The target was an acyl-CoA thioesterase from Tianweitania.

Target sequence: MTTIQAPESYPFHKTEGLRYSDTDRQGHVNNAVFATLLESGRVGIIYENGLSIAAKGCAFVIARVEIDFRAELTWPGTVDVATAVTRIGRSSVELSQALFQNNRCAALSRSVVVQMNEATRRSHELEEPARRSLGQWMIQANLTEGGAAVPA

Starting minibinder sequence: QLEELSRASLLERLIYQWQGGKSAEIVSDDFKASLTRDADGYPTFRFVLAGFENDDDDDVEIPPLPGFHI

Folding the sequences together gives this model.
């Protein structure tokens, strides 16, 4: 069972504006949009300045996703898309995410992405540059490394 | 087909099956996806690619994706 975490527990945040087209007739955001917002958060840590952190010839693909829908998102407004890395494996990355609006948690998510060689479709071990980039978003590693996530 | 799935249609298909508050599931050789309710009644979407049901992080072949993006 996934426990709601405070927004400050997540090292990466992205503000997304909601569009009228995201809503149904009652002004509530369609559940499929929750998945799209969570994806935007993942993209925020997998790309740096528009460039993928994946190894040459590789891409990240989703291997597992769990989304708990806790409350409605409402238009108009913005959504805080919060993301943390919880584990860096051999070829995979585990993520914890949440959607916040108006100090309320609308969704919680856990996911696993895996680096895949695009030509072979086989998993490919994460290389040092990607590990370094992902490491800055580790909840525990950042807090314990003496200033990576907490200013001195 | 893949383009159809890439518009988050998998979750929408599960919601359609879920009428009446019962769980719904889509299973193929390449993935499993479901929409259920947790103990508190909140909906939970789950998706797993074949080969990733466990925390196995070995060298594996990744099956075709059902249209979810990273």

All structures and effects on binding were computed rather than measured, so they may be mistaken.

## Trial 1: E12R+N54Q

In the starting binder, which served as the first template, helix residue Glu12 lay against target Ala32, and loop residue Asn54 hydrogen-bonded through its backbone to target Arg64. With E12R+N54Q, the design ranked about the same and was set aside. Arg12 still met Ala32, suggesting that this contact depended little on charge, while Gln54 had no lasting partner.

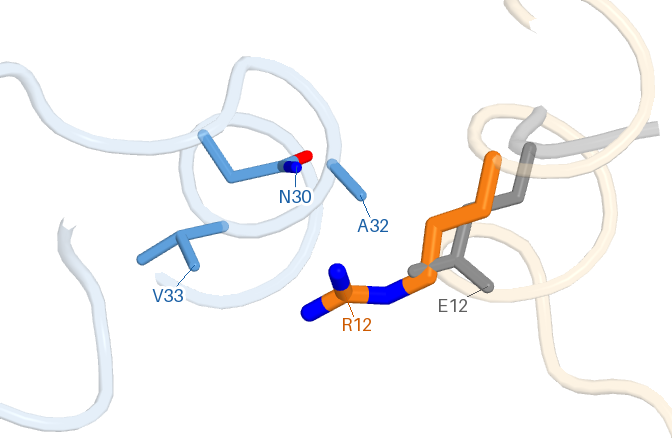
E12R near target Asn30, Ala32 and Val33, with the old side chain in gray, the new one in orange and target residues in blue. In every panel, a dashed line is a polar contact in that particular model; a bond that most other predictions lack is treated as absent in the text.

## Trial 2: T44A+P64V

Thr44, in the binder's third strand, touched target Glu66 and hydrogen-bonded to target Asp68; binder Pro64 grazed target Arg121. Predicted binding was essentially unchanged by T44A+P64V, and the template stayed. Ala44 lost the hydrogen bond, Val64 settled against Arg121, and binder Arg46 switched its salt bridge from Glu66 to Asp68. Gains may have offset losses.

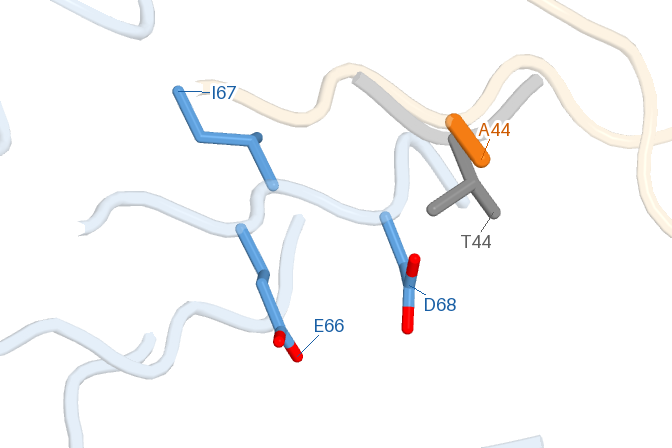
T44A beside target Glu66, Ile67 and Asp68.

## Trial 3: V48L+L65M

V48L+L65M altered a strand valine resting on target Arg64 and a loop leucine resting on target Val61. The variant performed like the template in silico and was not kept. Binder Leu48 preserved the strand contact, while Met65 only skimmed target Arg121, implying that the original loop contact contributed little.

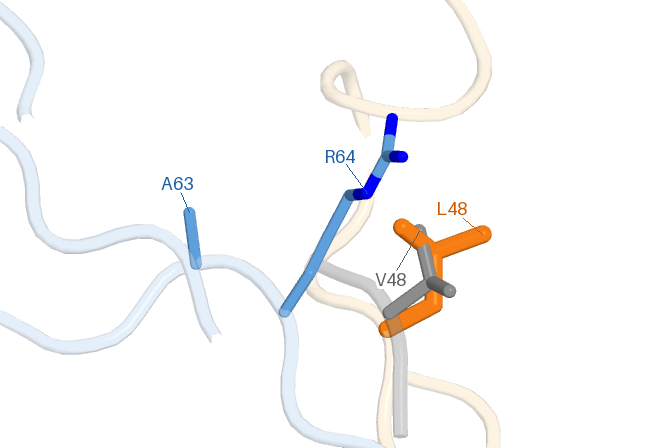
V48L with target Ala63 and Arg64.

## Trial 4: P64K+H69E

P64K+H69E put charges in the binder's tail, where Pro64 had brushed target Arg121 and His69 had leaned on target Glu39. The ranking hardly moved, so the template stood. Lys64 lay along Arg121, and Glu69 formed a salt bridge with that arginine and touched target Val61. Repulsion from nearby target Glu118 may have cancelled the benefit.

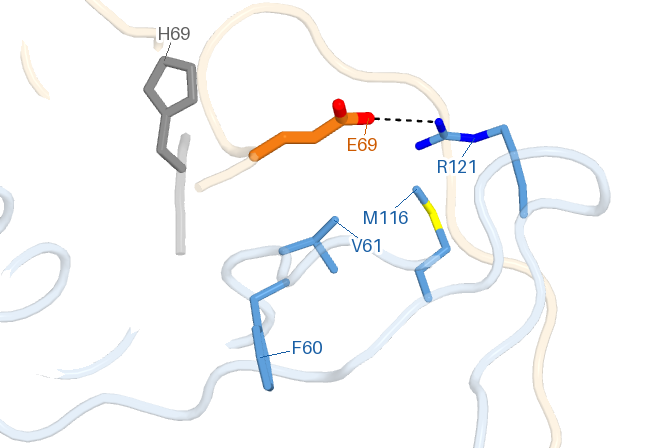
H69E among target Phe60, Val61, Met116 and Arg121, with the old binder laid onto the new pose.

## Trial 5: L11Q+P43K

Binder Leu11, in the first helix, contacted target Ala32 and Phe69. Binder Pro43, in the third strand, touched the same phenylalanine and paired with its backbone. L11Q+P43K was predicted to leave binding much as it was, and neither change was retained. Gln11 made only glancing contacts. Lys43 kept the backbone bond and traded its packing for a hydrogen bond to target Asn31, possibly compensating for the lost nonpolar contact.

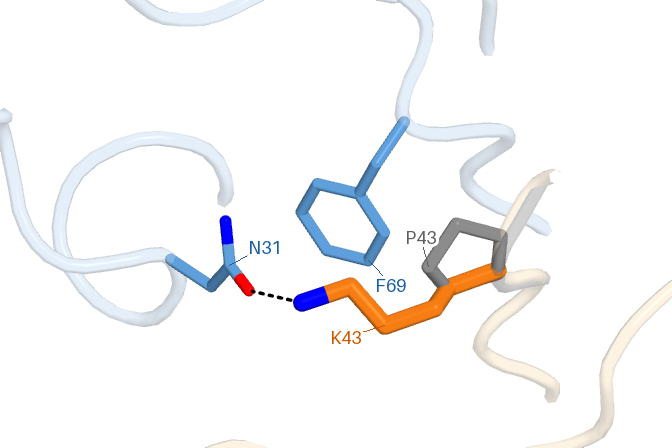
P43K next to target Asn31 and Phe69.

## Trial 6: L65I+I70V

In the binder's tail, Leu65 touched target Val61, and Ile70 hovered by a patch including target Arg42, Val43 and Phe60. L65I+I70V ranked level with the template and was dropped. Val70 nestled against Val43 and Phe60 and made a backbone hydrogen bond to Arg42, but Ile65 loosened from Val61. The tail seemed to exchange one modest foothold for another.

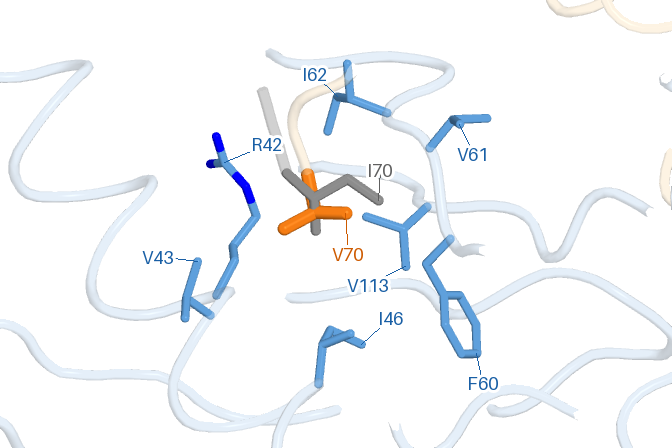
I70V amid target Arg42, Val43, Ile46, Phe60, Val61, Ile62 and Val113.

## Trial 7: F52L+H69E

The binder's loop residue Phe52 covered target Ala63 and Val114, while its His69 met target Glu39. F52L+H69E made no appreciable difference to predicted binding and was not adopted. Leu52 held on to Ala63 and to a backbone hydrogen bond with target Arg64 but no longer reached Val114, so the aromatic ring appeared dispensable. Binder Glu69 formed no salt bridge this time.

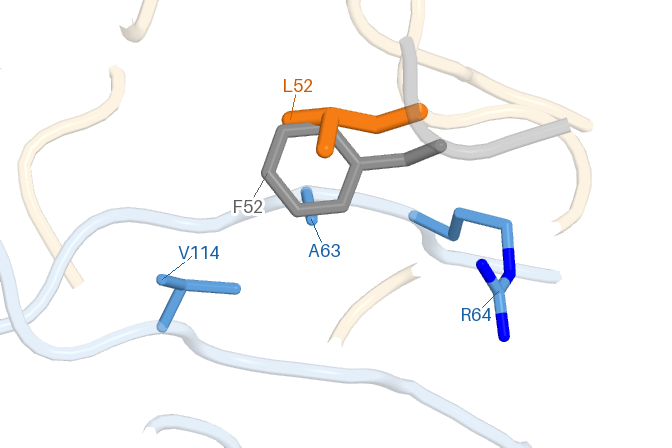
F52L beside target Ala63, Arg64 and Val114.

## Trial 8: F47M+F52H

F47M+F52H replaced two binder phenylalanines: Phe47, whose backbone paired with target Val65, and Phe52, which sat on target Ala63 and Val114. In silico the result was about even, leaving the template in place. Both new residues kept their backbone hydrogen bonds; Met47 added packing against Val65, and His52 lost Val114. Because backbone bonds need no particular side chain, they may explain this tolerance.

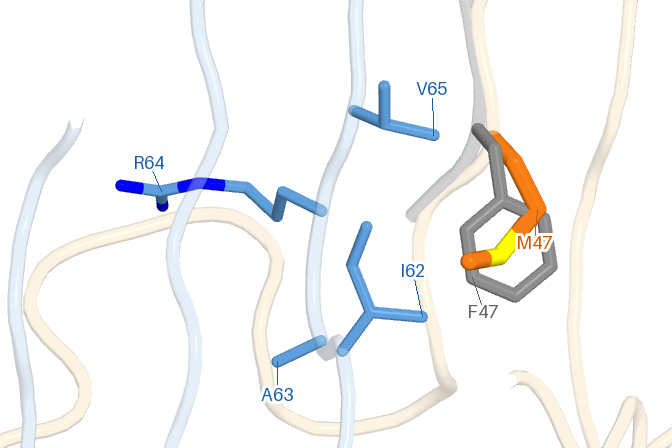
F47M along target Ile62, Ala63, Arg64 and Val65.

## Trial 9: P43L

P43L changed only the strand proline that touched target Phe69 and bonded to its backbone. Predicted binding was stronger, and this design became the template.

Leu43 kept both interactions. Elsewhere, binder Phe47 gained contact with target Ala63, and binder Asp38 lost its salt bridge to target Arg70. These contacts alone did not explain the gain. Proline lacks an amide hydrogen and constrains the backbone, so leucine may have suited the strand better. Lysine had also removed the proline without benefit, which hinted that a nonpolar side chain beside the aromatic ring mattered, although the accompanying L11Q clouded that comparison.

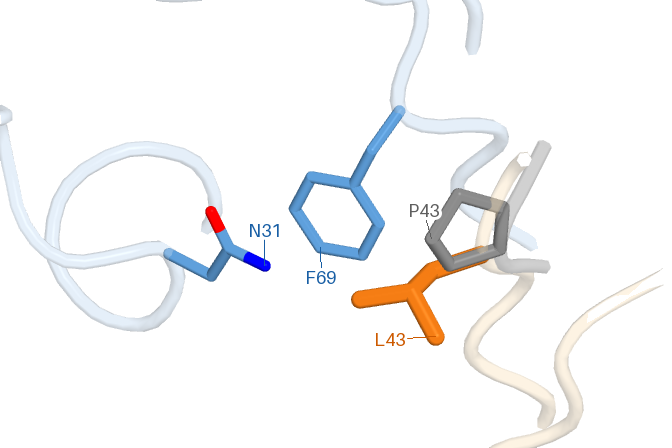
P43L with target Asn31 and Phe69.

## Trial 10: D56P

D56P replaced a binder loop aspartate that had no persistent contact with the target. The design ranked alongside the template, which was retained. Pro56 fitted against target Ser92 and Val112, but binder Asp55 lost its salt bridge to target Arg64, and binder Asp57 rearranged its hydrogen bonds. The new packing may have roughly paid for the polar losses.

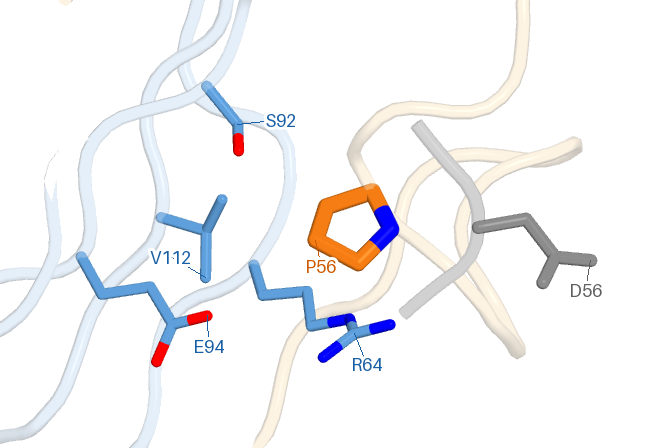
D56P near target Arg64, Ser92, Glu94 and Val112, with the old binder superimposed on the new pose.

## Trial 11: L35P

Leu35, in the binder's second strand, made only faint contact with target Phe69. L35P was predicted to impair binding and was discarded. Pro35 had no stable partner, and the pose shifted: binder Phe45 lost its packing with target Val65, while binder Leu11 moved there from target Ala32. Proline probably disturbed a strand that supported the binding surface from behind.

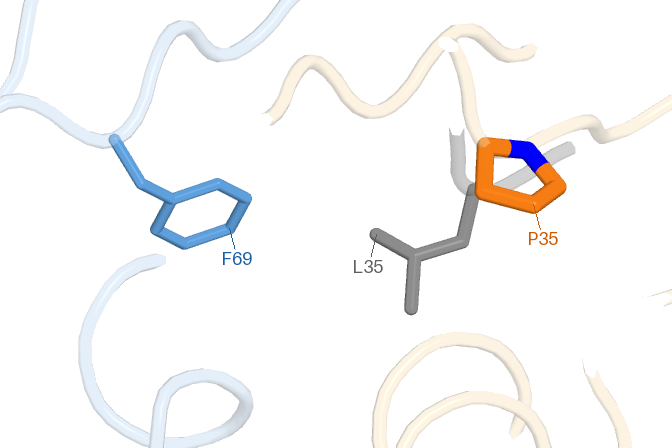
L35P and target Phe69.

## Trial 12: R46G+D59F

R46G+D59F removed complementary charges: binder Arg46, in the third strand, lay against target Glu66 in a salt bridge, and binder Asp59, in a loop, paired with target Arg122. The variant underperformed in silico and was not carried forward. Gly46 scarcely reached Glu66, and Phe59 offered only a backbone hydrogen bond to target Ser123. Lost charge pairing and a more flexible strand were plausible causes, but neither change could be blamed individually.

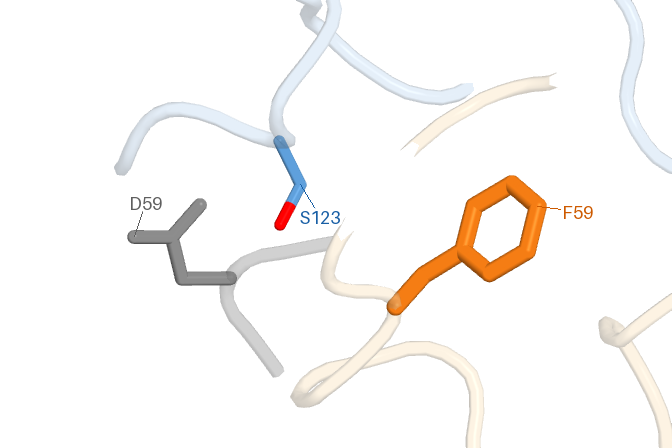
D59F beside target Ser123, with the old binder overlaid on the new pose.

## Trial 13: L11D+F45H

In this template, binder Leu11 touched target Ala32, and binder Phe45 spread across target Val65, Ile67 and Phe69. With L11D+F45H, predicted binding was weaker, so the template remained. Asp11 made no sustained contact. His45 kept its backbone pairing and packing with Ile67 but lost the flanking residues. Polar side chains probably matched this hydrophobic surface poorly, though the share owed to each change was unresolved.

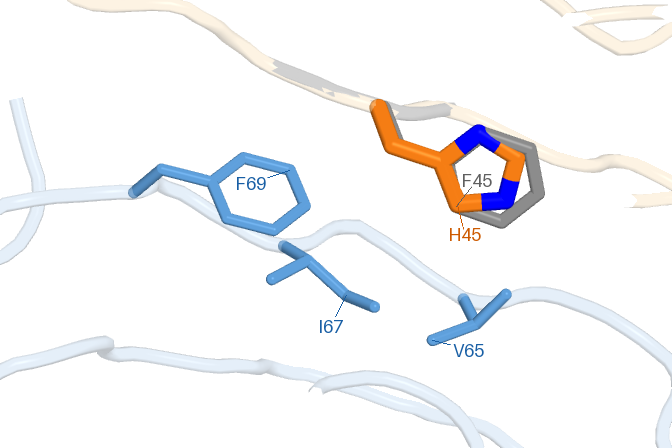
F45H against target Val65, Ile67 and Phe69.

## Trial 14: R7L+D56P

Neither Arg7, in the binder's first helix, nor its loop residue Asp56 engaged the target consistently. R7L+D56P outperformed the template in silico, and both changes joined P43L in the new template.

Leu7 reached target Val65, and neighbouring binder Leu11 gained contact with target Asn31 and Phe69. Pro56 again sat against target Ser92 and Val112. Since D56P alone had been neutral on the same template, the gain likely came from R7L, either by itself or together with the proline. Leucine apparently extended the binder's cover of a hydrophobic surface that offered arginine little.

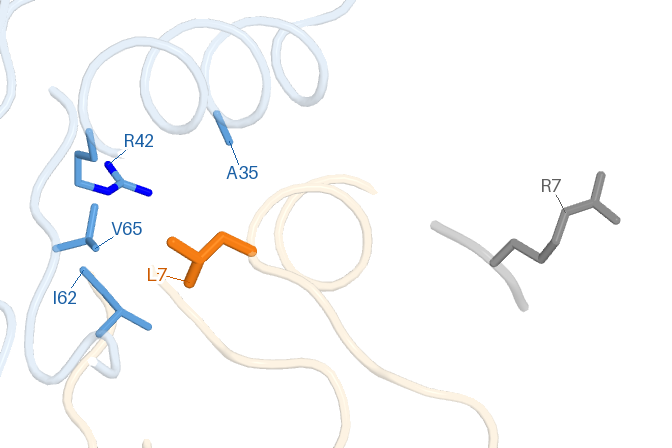
R7L near target Ala35, Arg42, Ile62 and Val65, with the old binder laid onto the new pose.

## Trial 15: L11V+G21K

Binder Leu11 now touched target Asn31, Ala32 and Phe69, whereas the binder's loop residue Gly21 had no regular partner. L11V+G21K ranked neither clearly higher nor lower and was left behind. The shorter Val11 kept Asn31 and Ala32 but lost Phe69, and Lys21 stayed unengaged. A smaller nonpolar residue seemed sufficient at this helix position.

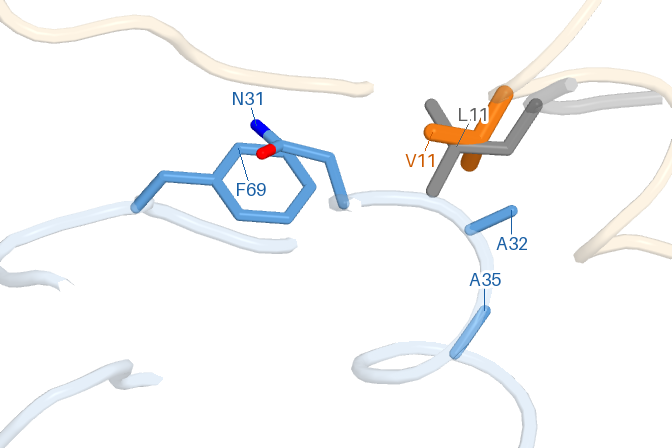
L11V with target Asn31, Ala32, Ala35 and Phe69.

## Trial 16: L11V+F68A

L11V+F68A shortened the same leucine along with binder Phe68, a tail residue lying on target Ile62. Predicted binding held about steady, and the template was kept. Val11 behaved as before, Ala68 fell out of contact, and binder His69 lost its backbone pairing with target Val61. This part of the tail appeared to bear little load.

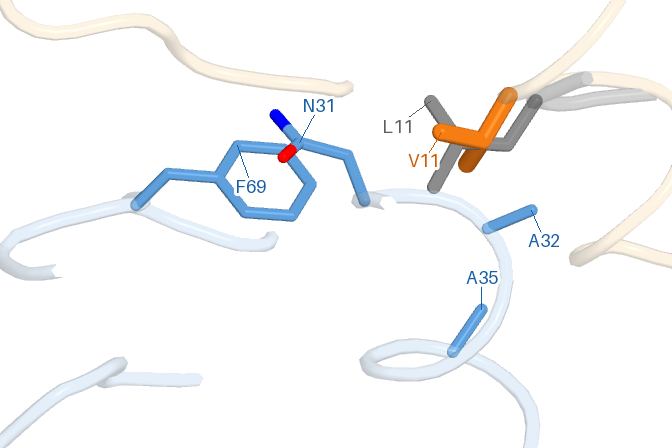
L11V facing target Asn31, Ala32, Ala35 and Phe69.

## Trial 17: I15V

I15V trimmed a binder helix residue that rested against target Asn31. The variant roughly matched the template in silico and did not replace it. Val15 made the same contact, so isoleucine's extra carbon was probably unnecessary.

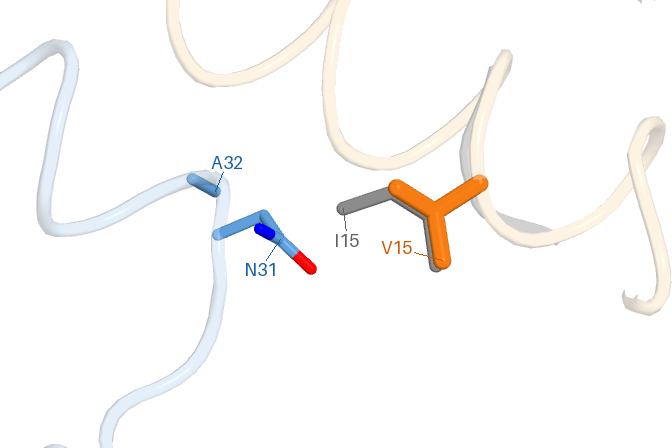
I15V beside target Asn31 and Ala32.

## Trial 18: V60N+F68A

The binder's loop residue Val60 paired with the backbone of target Ser123, and its Phe68 touched target Ile62. V60N+F68A was predicted to have little effect on binding and was not taken up. Asn60 preserved the pairing and added backbone hydrogen bonding to the same serine, while Ala68 again lost contact. Binder position 60 seemed to act mainly through its backbone.

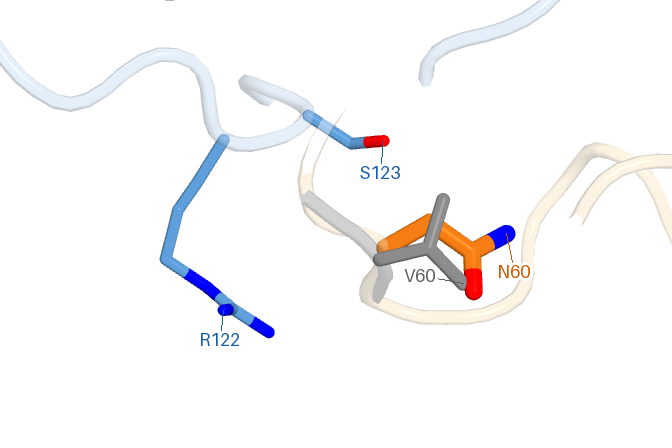
V60N next to target Arg122 and Ser123.

## Trial 19: I15V+Y16R

I15V+Y16R altered adjacent residues of the binder's helix: Ile15, which met target Asn31, and Tyr16, which had no settled contact. The ranking was nearly the same, and the template stayed. Val15 only grazed Asn31, and Arg16 found no partner, consistent with a peripheral role for this turn of helix.

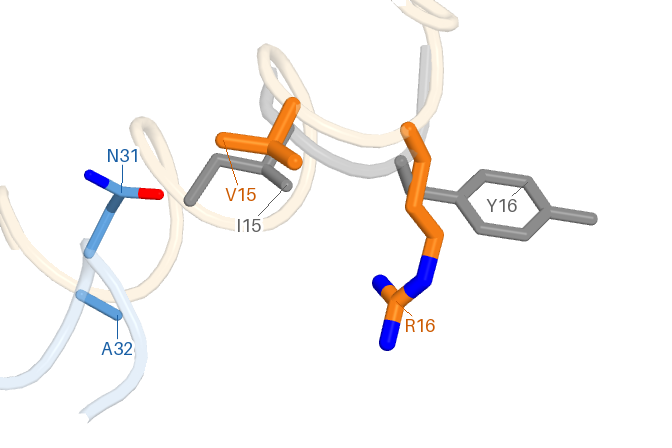
I15V+Y16R near target Asn31 and Ala32.

## The final design

The best design carried R7L+P43L+D56P. It ranked far higher than the starting binder, and its interface was predicted with confidence.

Final sequence: QLEELSLASLLERLIYQWQGGKSAEIVSDDFKASLTRDADGYLTFRFVLAGFENDPDDDVEIPPLPGFHI

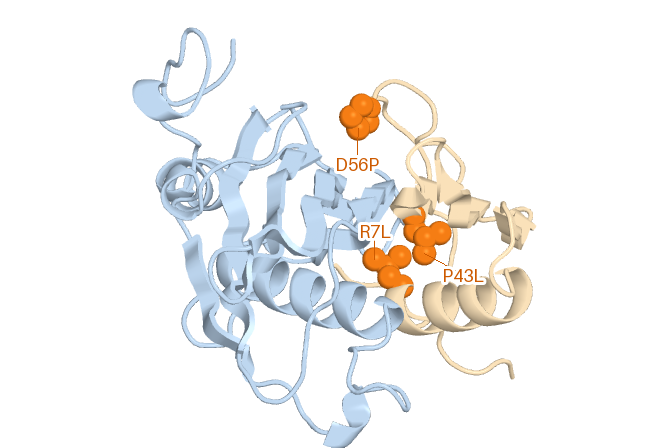
The final complex, with the target in pale blue, the binder in pale orange and the side chains changed by R7L+P43L+D56P as orange spheres.

## What the predictions favored

The predictions favored a binder strand whose residues 43, 45, 47 and 49 paired with the backbone of target Phe69, Ile67, Val65 and Ala63. Nonpolar side chains suited the adjoining surface: leucine at binder position 43, phenylalanine at 45, leucine at 7, and leucine or valine at 11, where glutamine was also tolerated alongside P43K.

Around this core, the preferred designs matched charges, with binder Arg46 facing target Glu66 and binder Asp59 facing target Arg122. Proline fitted at binder loop position 56, though it brought no gain alone. The binder's Asp57 and Ile62 made extensive modelled contacts but were never varied. Its positions 15, 52, 60 and 68 to 70 accepted the substitutions tried.

The models argued against proline at binder strand position 35, against removing the charges at 46 and 59 together, and against combining aspartate at 11 with histidine at 45 over the target's hydrophobic surface.